# Mutating a nanobody against an archaeal Mth938-like protein

The target was an Mth938-like domain-containing protein from Archaea, possibly a single domain of a longer chain. The site faced by the nanobody consisted almost entirely of loops and included the end of the target chain. Nothing was measured at the bench: all structures and effects on binding were computed predictions.

Target sequence: MEVEHYSFGRIRIGGRDYTSDVIVGPDFLKPNWWRKEGHRVFLEDIEEVFDLRPEVVVFGTGASGRVVVDDAVIEKLRNLGAEVIVERTDEAVKRYNKLLKAGRRVVLAAHLTC

Starting nanobody: QWQLVESGGGLVQAGGSLRLSCTASGFTFSDADAGWYRQTAGNEREWVAFIDTYGDTYYADSVKGRFTISRDNAKNTVYLQMNSLKPEDTAVYYCAAARDYPYSLSPEHFEYWGQGTPVTVSS

Here is the predicted structure of the unmutated complex.
């Protein structure tokens, strides 16, 4: 599923606007992605992604890059064979769309605000 | 215990400017994220602007380039400078604050709200 638009606090996917954090892939969308801490990503926050077996996981860290992805998350994804990319959400969306159009099994986990 | 008080609203002609103020008592604004919302009769509150504790600012597309949010921590006050006002900007403007980071801009994620200050922009 392609991201059609991103602005602070809002992301458009499949003709719909989402105003809370999301996880999105080629055939997967989790709206209202809640985390244990608002600016951290722990293993328990991302469990659905492990079973998707993505080739690439892109984390969008917010408009100001405040989200920190725990080292344990990065390590587990790499051990499952995924490339892990961590960028501010505007750049993360562009990278996700590019990889998606290139036919890669890519997942975007996006923080929409700071 | 905690209170937000807006001021600076009023009647202004299209193309004019207003500066809204929001002063906190009972807590320190420097520890809080703050935002402005507006509401017209019969409609949901609309997000306008947000300033985080680091001083970074964010705006709704409808106000970008015309409105500026700012913070004066010494005065415990947040401002909204509204320039190039249009009749569509007519609303009651509310100040909001959150001490815990909100996951979204939805009003339910803000702990503290002012009573509102009405703004009318005449054509």
């Amino acid at each position: 599923m392609e991201v059609e638009h991103y602005s602070f606090g809002r992301i458009r996917i499949g003709g719909r606007d989402y105003t809370s954090d999301v996880i999105v892939g080629p055939d997967f969308l989790k709206p209202n992605w809640w985390r244990k801490e608002g600016h951290r990503v722990f293993l328990e926050d991302i469990e659905e992604v492990f079973d998707l077996r993505p080739e690439v996981v892109v984390f969008g860290t917010g408009a100001s890059g405040r989200v920190v992805v725990d080292d344990a998350v990065i390590e587990k994804l790499r051990n499952l064979g995924a490339e892990v990319i961590v960028e501010r959400t505007d750049e993360a969306v562009k990278r996700y769309n590019k990889l998606l159009k290139a036919g890669r099994r890519v997942v975007l986990a996006a923080h929409l605000t700071c | 215990q905690w209170q937000l008080v807006e001021s600076g609203g009023g009647l202004v002609q299209a193309g004019g400017s207003l500066r809204l103020s929001c002063t906190a008592s009972g807590f320190t604004f420097s520890d809080a994220d703050a935002g402005w919302y507006r509401q017209t009769a019969g409609n949901e509150r609309e997000w306008v602007a947000f300033i985080d504790t680091y001083g970074d600012t964010y705006y709704a597309d409808s106000v970008k380039g015309r409105f500026t949010i700012s913070r004066d921590n010494a005065k415990n006050t947040v401002y909204l400078q509204m320039n190039s006002l249009k009749p569509e900007d007519t609303a009651v403007y509310y100040c909001a604050a959150a001490r815990d980071y909100p996951y979204s801009l939805s009003p339910e994620h803000f702990e503290y709200w002012g009573q509102g200050t009405p703004v009318t922009v005449s054509s």

Residues are numbered sequentially along each chain, without an antibody numbering scheme. In the starting model, the binder's framework residue W47, its CDR2 residues F50 and Y58, and its CDR3 residue L105 gathered around target F8. Binder D52 and D56 formed salt bridges with target R66, while the rest of CDR3 reached toward target S20 and the loop from W34 to H39. Each mutant was made from, and compared with, the best design so far, called the parent.

## Y54W+Y58F

Both mutations fell in CDR2. Y54 rested on target R66, while Y58 lay against target F8, A63 and C114 and hydrogen-bonded to S64. The Y54W+Y58F substitution was predicted to be neutral for affinity, and the parent stayed.

W54 still covered R66, and F58 kept the ring's packing without the hydrogen bond. The hydroxyl of Y58 therefore seemed dispensable here, unless the larger ring at 54 compensated for its loss.

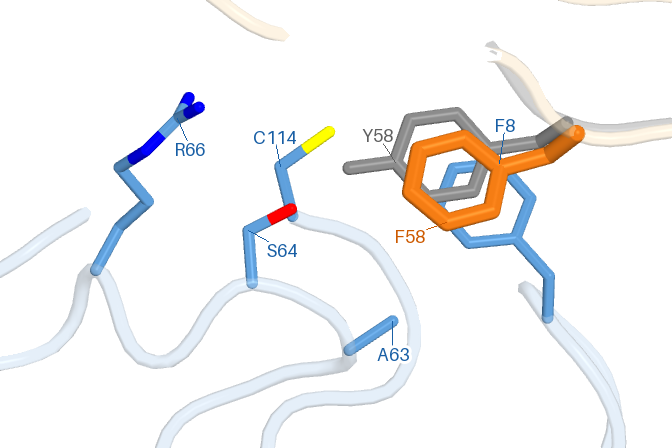
Y58F beside target F8, A63, S64 and C114, with the old side chain in gray, the new one in orange and target residues in blue. Dashes in these pictures mark polar contacts in a single prediction; only those that persist from model to model count as bonds in the text.

## Y101Q

In CDR3, glutamine replaced a tyrosine that leaned on target H39. Modelled affinity held as a result of Y101Q, and the mutation was not kept. Q101 made no lasting contact with the target, which suggested that the ring's contact with H39 had been worth little.

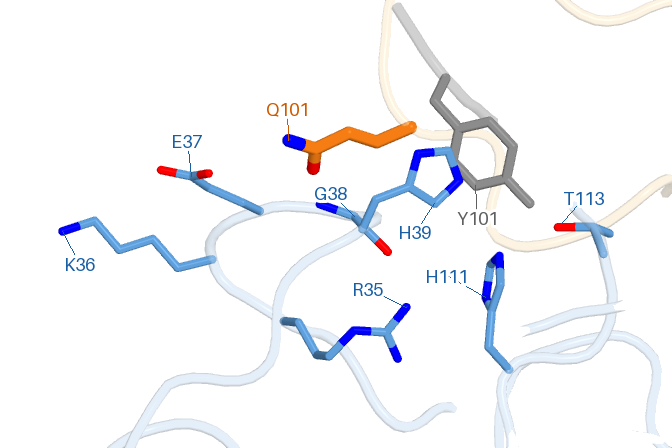
Y101Q near the target loop from R35 to H39, with H111 and T113.

## S106D

Binder S106, further along CDR3, only grazed target T19. The S106D mutant was expected to bind more strongly than its parent, and it became the new parent.

D106 formed a hydrogen bond to T19. Aspartate reaches further than serine and its carboxylate is a good acceptor, so it probably turned a glancing approach into a defined polar anchor.

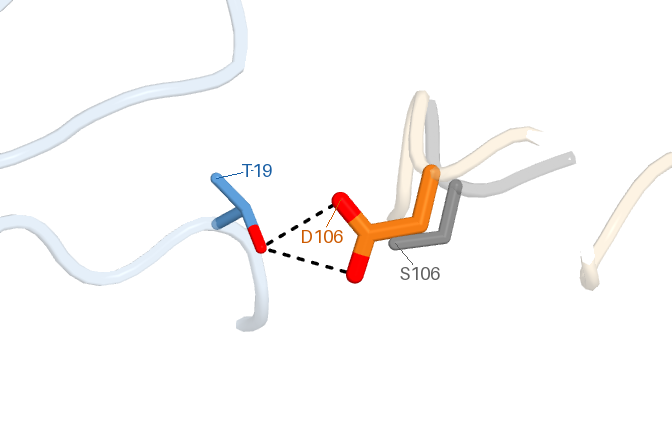
S106D next to target T19.

## Y58Q+S104T

This mutant replaced the Y58 ring, which touched target F8, A63, S64 and C114, and added a methyl group to S104, now hydrogen-bonded to the backbone of target T19. Once Y58Q+S104T was introduced, the nanobody became a weaker binder in the prediction, and the pair was dropped.

T104 preserved the backbone bond, whereas Q58 touched only F8. A flexible amide may have been a poor replacement for a flat ring, though a cost from the branched threonine could not be excluded.

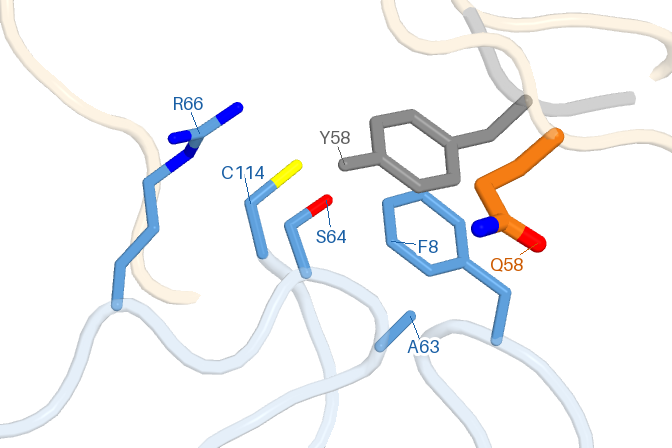
Y58Q among target F8, A63, S64 and C114.

## Y58S+L105Q

Two of the binder residues surrounding target F8 became more polar. Y58 also reached target A63, S64 and C114, and L105 nestled against target G9 and T113. The double substitution sharply reduced predicted affinity and was discarded.

The mutant could not be placed reliably on the target, so there were no new contacts to read. Stripping hydrophobic cover from F8 was a plausible cause, but the two mutations could not be separated.

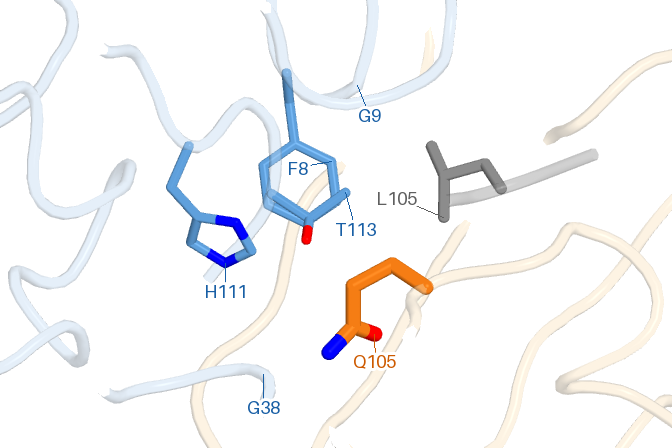
L105Q, with the mutant superimposed on the parent's pose, near target F8, G9 and T113.

## Y101Q on the S106D parent

Y101Q came up again, now in a parent whose Y101 merely brushed target T113. Computed affinity was essentially unchanged as a result, and the parent was retained.

This time Q101 hydrogen-bonded to target H39 and lay against both H39 and C114. These contacts brought no evident gain, perhaps because an amide must give up bonds to water in order to make them.

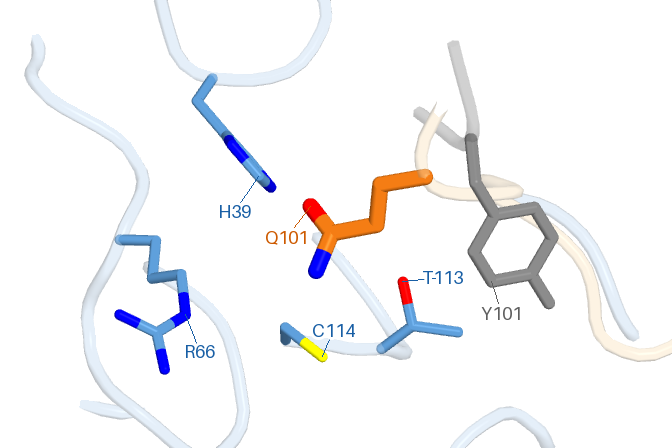
Y101Q with target H39, R66, T113 and C114.

## Y58H+Y103Q

Two binder tyrosines changed together: Y58, on the target patch of F8, A63, S64 and C114, and Y103, which in this parent lay on target S20 and D21. The mutant was expected to bind on par with the parent and was not carried forward.

H58 touched only F8, while Q103 settled against target W34 and G38 and hydrogen-bonded to the R35 backbone. H58 had lost the same contacts as Q58, so either its ring served better against F8 or the gain at 103 offset the loss.

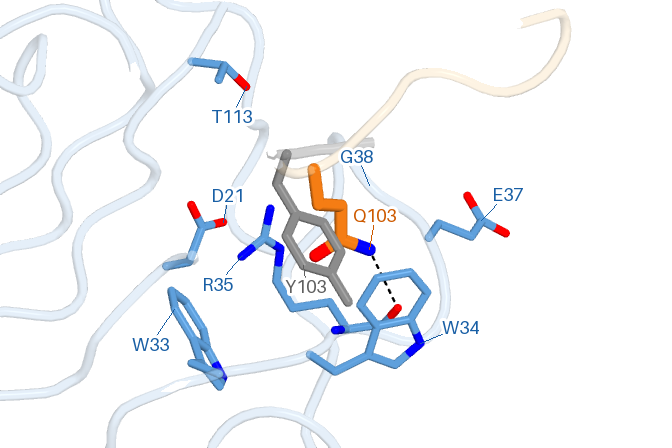
Y103Q near target D21, W34, R35 and G38.

## L105W

Tryptophan replaced the CDR3 leucine that fitted against target F8, G9 and T113. With L105W in place, the nanobody was modelled as a much weaker binder, and the leucine stayed.

No trustworthy bound structure emerged. Glycine lets a neighbouring side chain approach the backbone closely, and the space beside G9 probably suited leucine but could not take an indole.

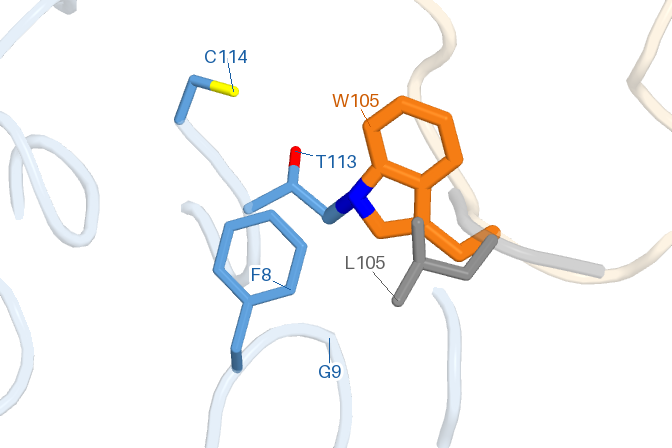
L105W with target F8, G9, T113 and C114.

## Y103F

This mutation removed the hydroxyl from binder Y103, which sat against target S20 and D21. The substitution was neutral with respect to predicted affinity and was not adopted.

F103 lay on target W34 and G38 instead. Tyrosine had occupied much the same place in the starting model, so an aromatic ring here seemed to have no strong preference between the two surfaces.

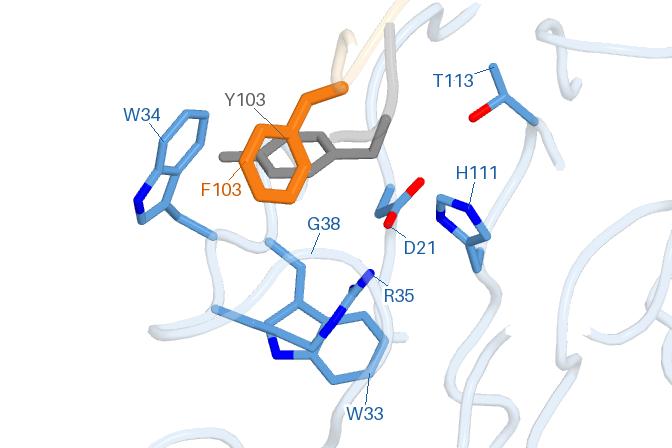
Y103F near target D21, W34, R35 and G38.

## D106H

Histidine replaced the binder aspartate that hydrogen-bonded to target T19. As a result of D106H, predicted affinity decreased, and D106 was kept.

H106 found no stable partner. Binder S104 also lost its bond to the T19 backbone, and L105 lost its contact with target G9. The aspartate thus appeared to help seat this whole stretch of CDR3.

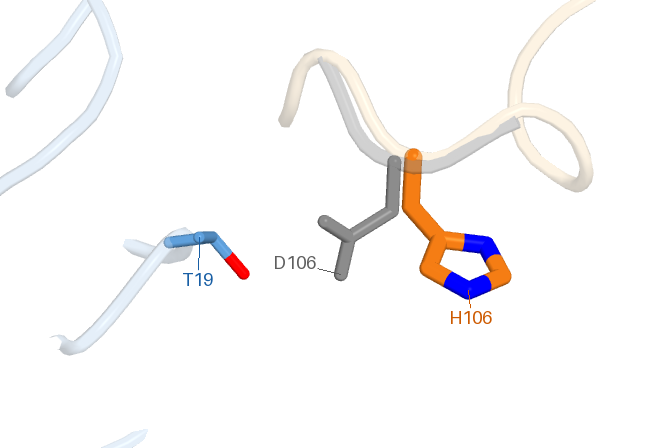
D106H next to target T19.

## D52L+Y58P

In CDR2, D52 formed a salt bridge with target R66 and touched C114, while Y58 spanned target F8, A63, S64 and C114. The D52L+Y58P mutant was expected to bind far more weakly than the parent and was set aside.

Its position on the target was too uncertain to assign contacts. Leucine cannot pair with arginine's charge, and proline both removes the aromatic ring and restricts the backbone, so either mutation could have done the damage.

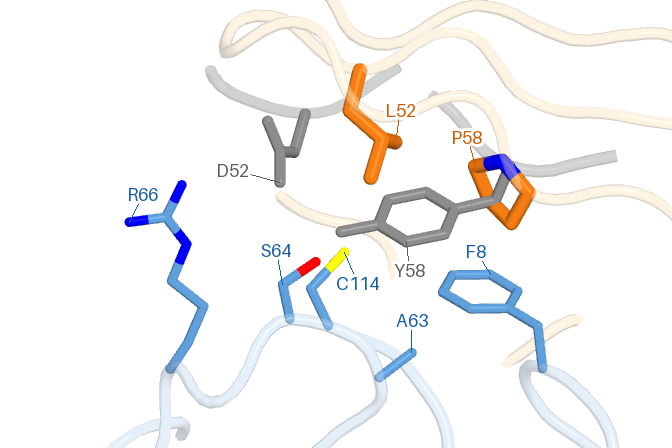
D52L+Y58P with target F8, A63, S64, R66 and C114.

## D106P

Binder D106, the hydrogen-bond partner of target T19, was changed to proline. Once D106P was introduced, the design became a far weaker binder by prediction, and the parent stood.

The complex could not be modelled with confidence. Proline has no side-chain group to bond with T19, and its rigid ring may also have distorted the loop beside L105, which would explain a heavier penalty than histidine's.

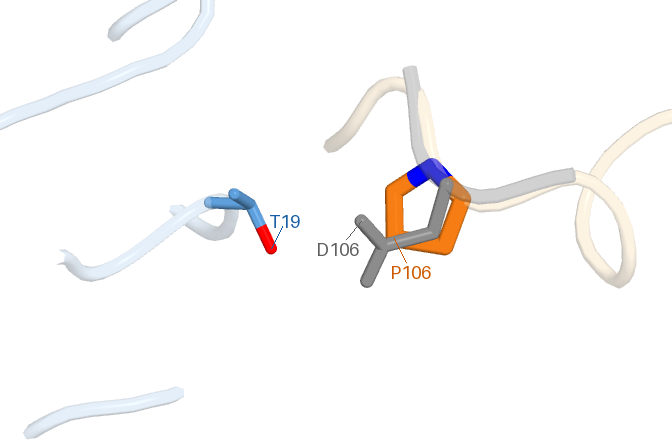
D106P next to target T19.

## F50I

F50 in CDR2 pressed against target F8 and C114. The F50I substitution reduced modelled affinity and was not kept.

I50 retained F8 but no longer reached C114. CDR3 also shifted: Y103 engaged target R35, and S104 exchanged its bond to the target T19 backbone for contact with S20. Isoleucine branches close to the backbone, and that shape may have altered how the binder sat around F8.

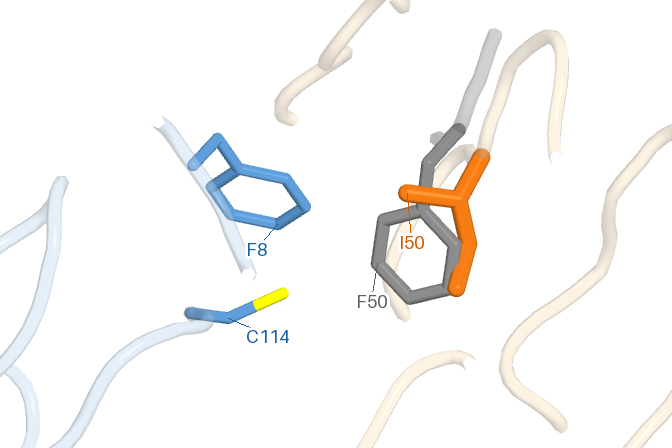
F50I with target F8 and C114.

## Y101Q+Y103R

Two CDR3 tyrosines were replaced: Y101, which skimmed target T113, and Y103, which lay on target S20 and D21. As a result of Y101Q+Y103R, computed affinity increased, and both mutations joined S106D in the parent.

Q101 rested on target H39 and hydrogen-bonded to it. R103 lay along target W34 and G38 and bonded to the R35 backbone, although binder S104 lost its bond to T19. Since Y101Q alone had been neutral on the same parent, the gain pointed to arginine, alone or in concert with Q101. Its long chain and flat guanidinium can pack against a tryptophan while donating to a backbone carbonyl. Q103 had reached the same residues, however, so the contacts did not fully explain the advantage.

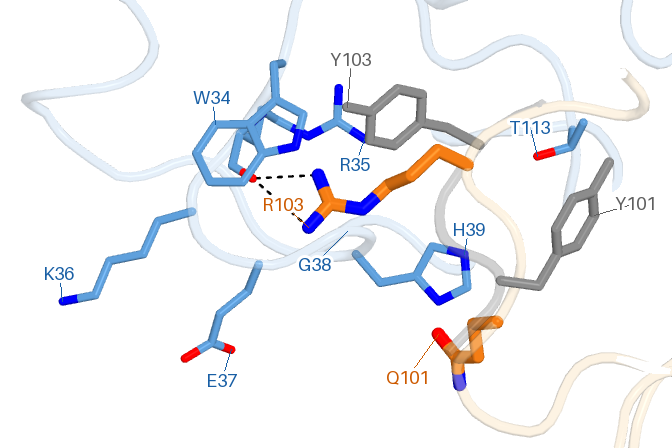
Y101Q+Y103R along the target loop from W34 to H39, with T113.

## F50L+P102A

This mutant changed binder F50, on target F8 and C114, together with P102, which made only marginal contact with target T113. It was expected to show stronger binding than the parent, and both mutations were carried forward.

L50 touched only F8, as I50 had. The backbone of A102 hydrogen-bonded to T113, Q101 gained contact with target G38, and S104 recovered its bond to the T19 backbone. Replacing proline frees a backbone NH and relaxes the loop, an attractive explanation for the gain. Neither mutation was tried alone, though, and leucine's shape may also have contributed.

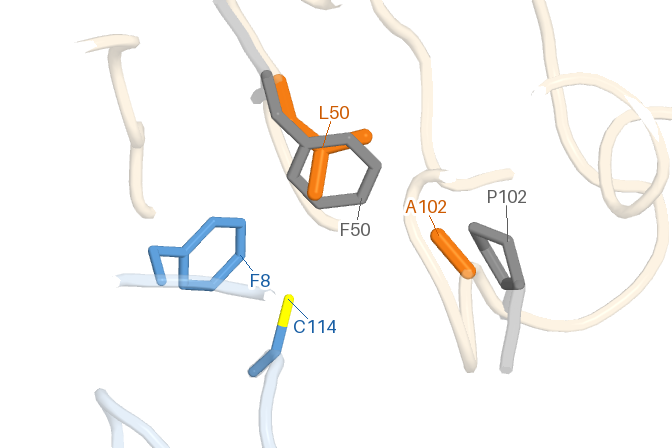
F50L+P102A with target F8 and C114.

## Y58F+R103Y

Binder Y58 lost the hydroxyl that bonded to target S64, and R103, which engaged target W34, G38 and the R35 backbone, reverted to tyrosine. The paired substitution greatly reduced predicted affinity, leaving the parent in place.

F58 kept its packing on target F8, A63 and C114. Y103 touched only G38, and binder Q101 lost its own contact with that residue. Because Y58F had been tolerated alongside Y54W, losing the arginine was the likelier cause, although the parent had changed since then.

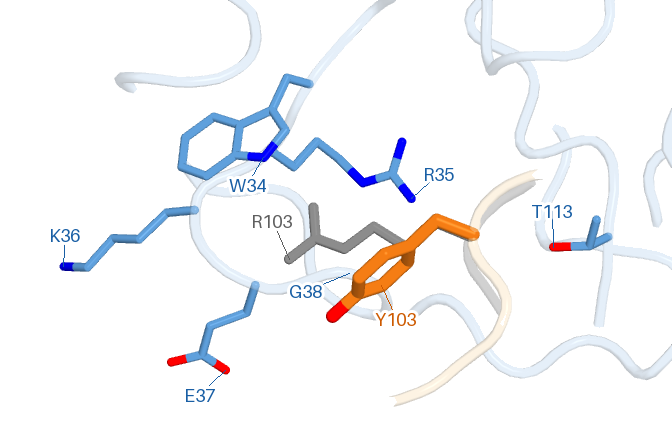
R103Y beside target W34, R35, G38 and T113.

## R103P

Proline replaced the binder arginine that lay across target W34 and G38 and bonded to the R35 backbone. Modelled affinity fell as a result of R103P, and the arginine was retained.

P103 scarcely reached target D21 and T113. The bonds from binder A102 to T113 and from S104 to the T19 backbone also disappeared, suggesting that the change had unsettled its neighbours in the loop.

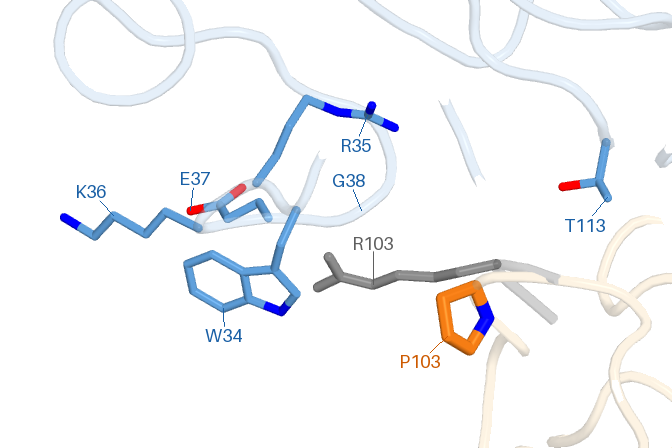
R103P near the target loop from W34 to G38, with T113.

## R103H

The same arginine, with its hold on target W34, R35 and G38, was changed to histidine. The R103H mutant was expected to show much weaker binding than the parent and was not kept.

Yet H103 touched target D21, W34 and R35, kept the bond to the R35 backbone and added a main-chain bond with D21. Binder S104 also gained packing and a hydrogen bond with target S20. These contacts did not explain the loss.

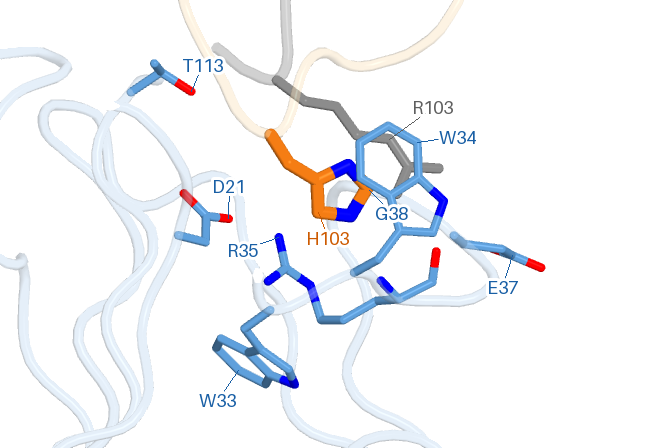
R103H among target D21, W33, W34, R35 and G38.

## The final design and what the target wants

The best design was S106D+Y101Q+Y103R+F50L+P102A. It was predicted to bind far better than the starting nanobody, and its interface was modelled with confidence.

Final sequence: QWQLVESGGGLVQAGGSLRLSCTASGFTFSDADAGWYRQTAGNEREWVALIDTYGDTYYADSVKGRFTISRDNAKNTVYLQMNSLKPEDTAVYYCAAARDQARSLDPEHFEYWGQGTPVTVSS

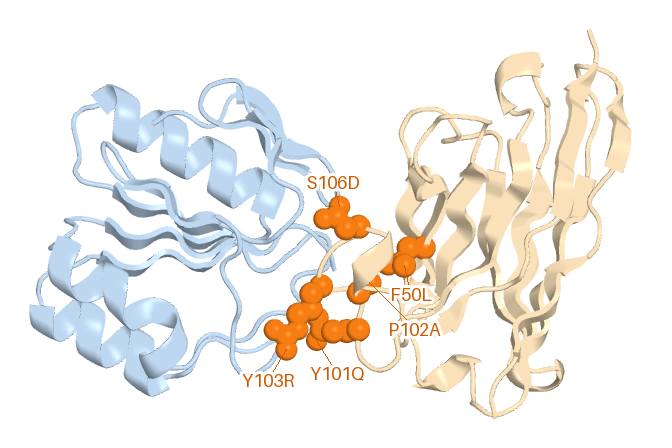
The whole final complex, with the target in pale blue, the binder in pale orange and the side chains that differ from the start as orange spheres.

The predictions favored a hydrophobic collar around target F8, built from binder W47, L50, Y58 and L105. Shape appeared to matter, since isoleucine at 50 was unfavorable and tryptophan at 105 much more so. Position 58 seemed to prefer a ring, although it was only ever changed in pairs. Binder D52 and D56 remained opposite target R66, with Y54 resting on it, but neither acid was tested alone.

Along CDR3, the predictions favored hydrogen bonds to the target's loops: glutamine at 101 facing H39, an unconstrained backbone at 102 facing T113, arginine at 103 along W34 and the R35 backbone, and serine at 104 and aspartate at 106 facing T19. The evidence was clearest for R103 and D106, and the computed outcomes argued for avoiding histidine and proline at both positions.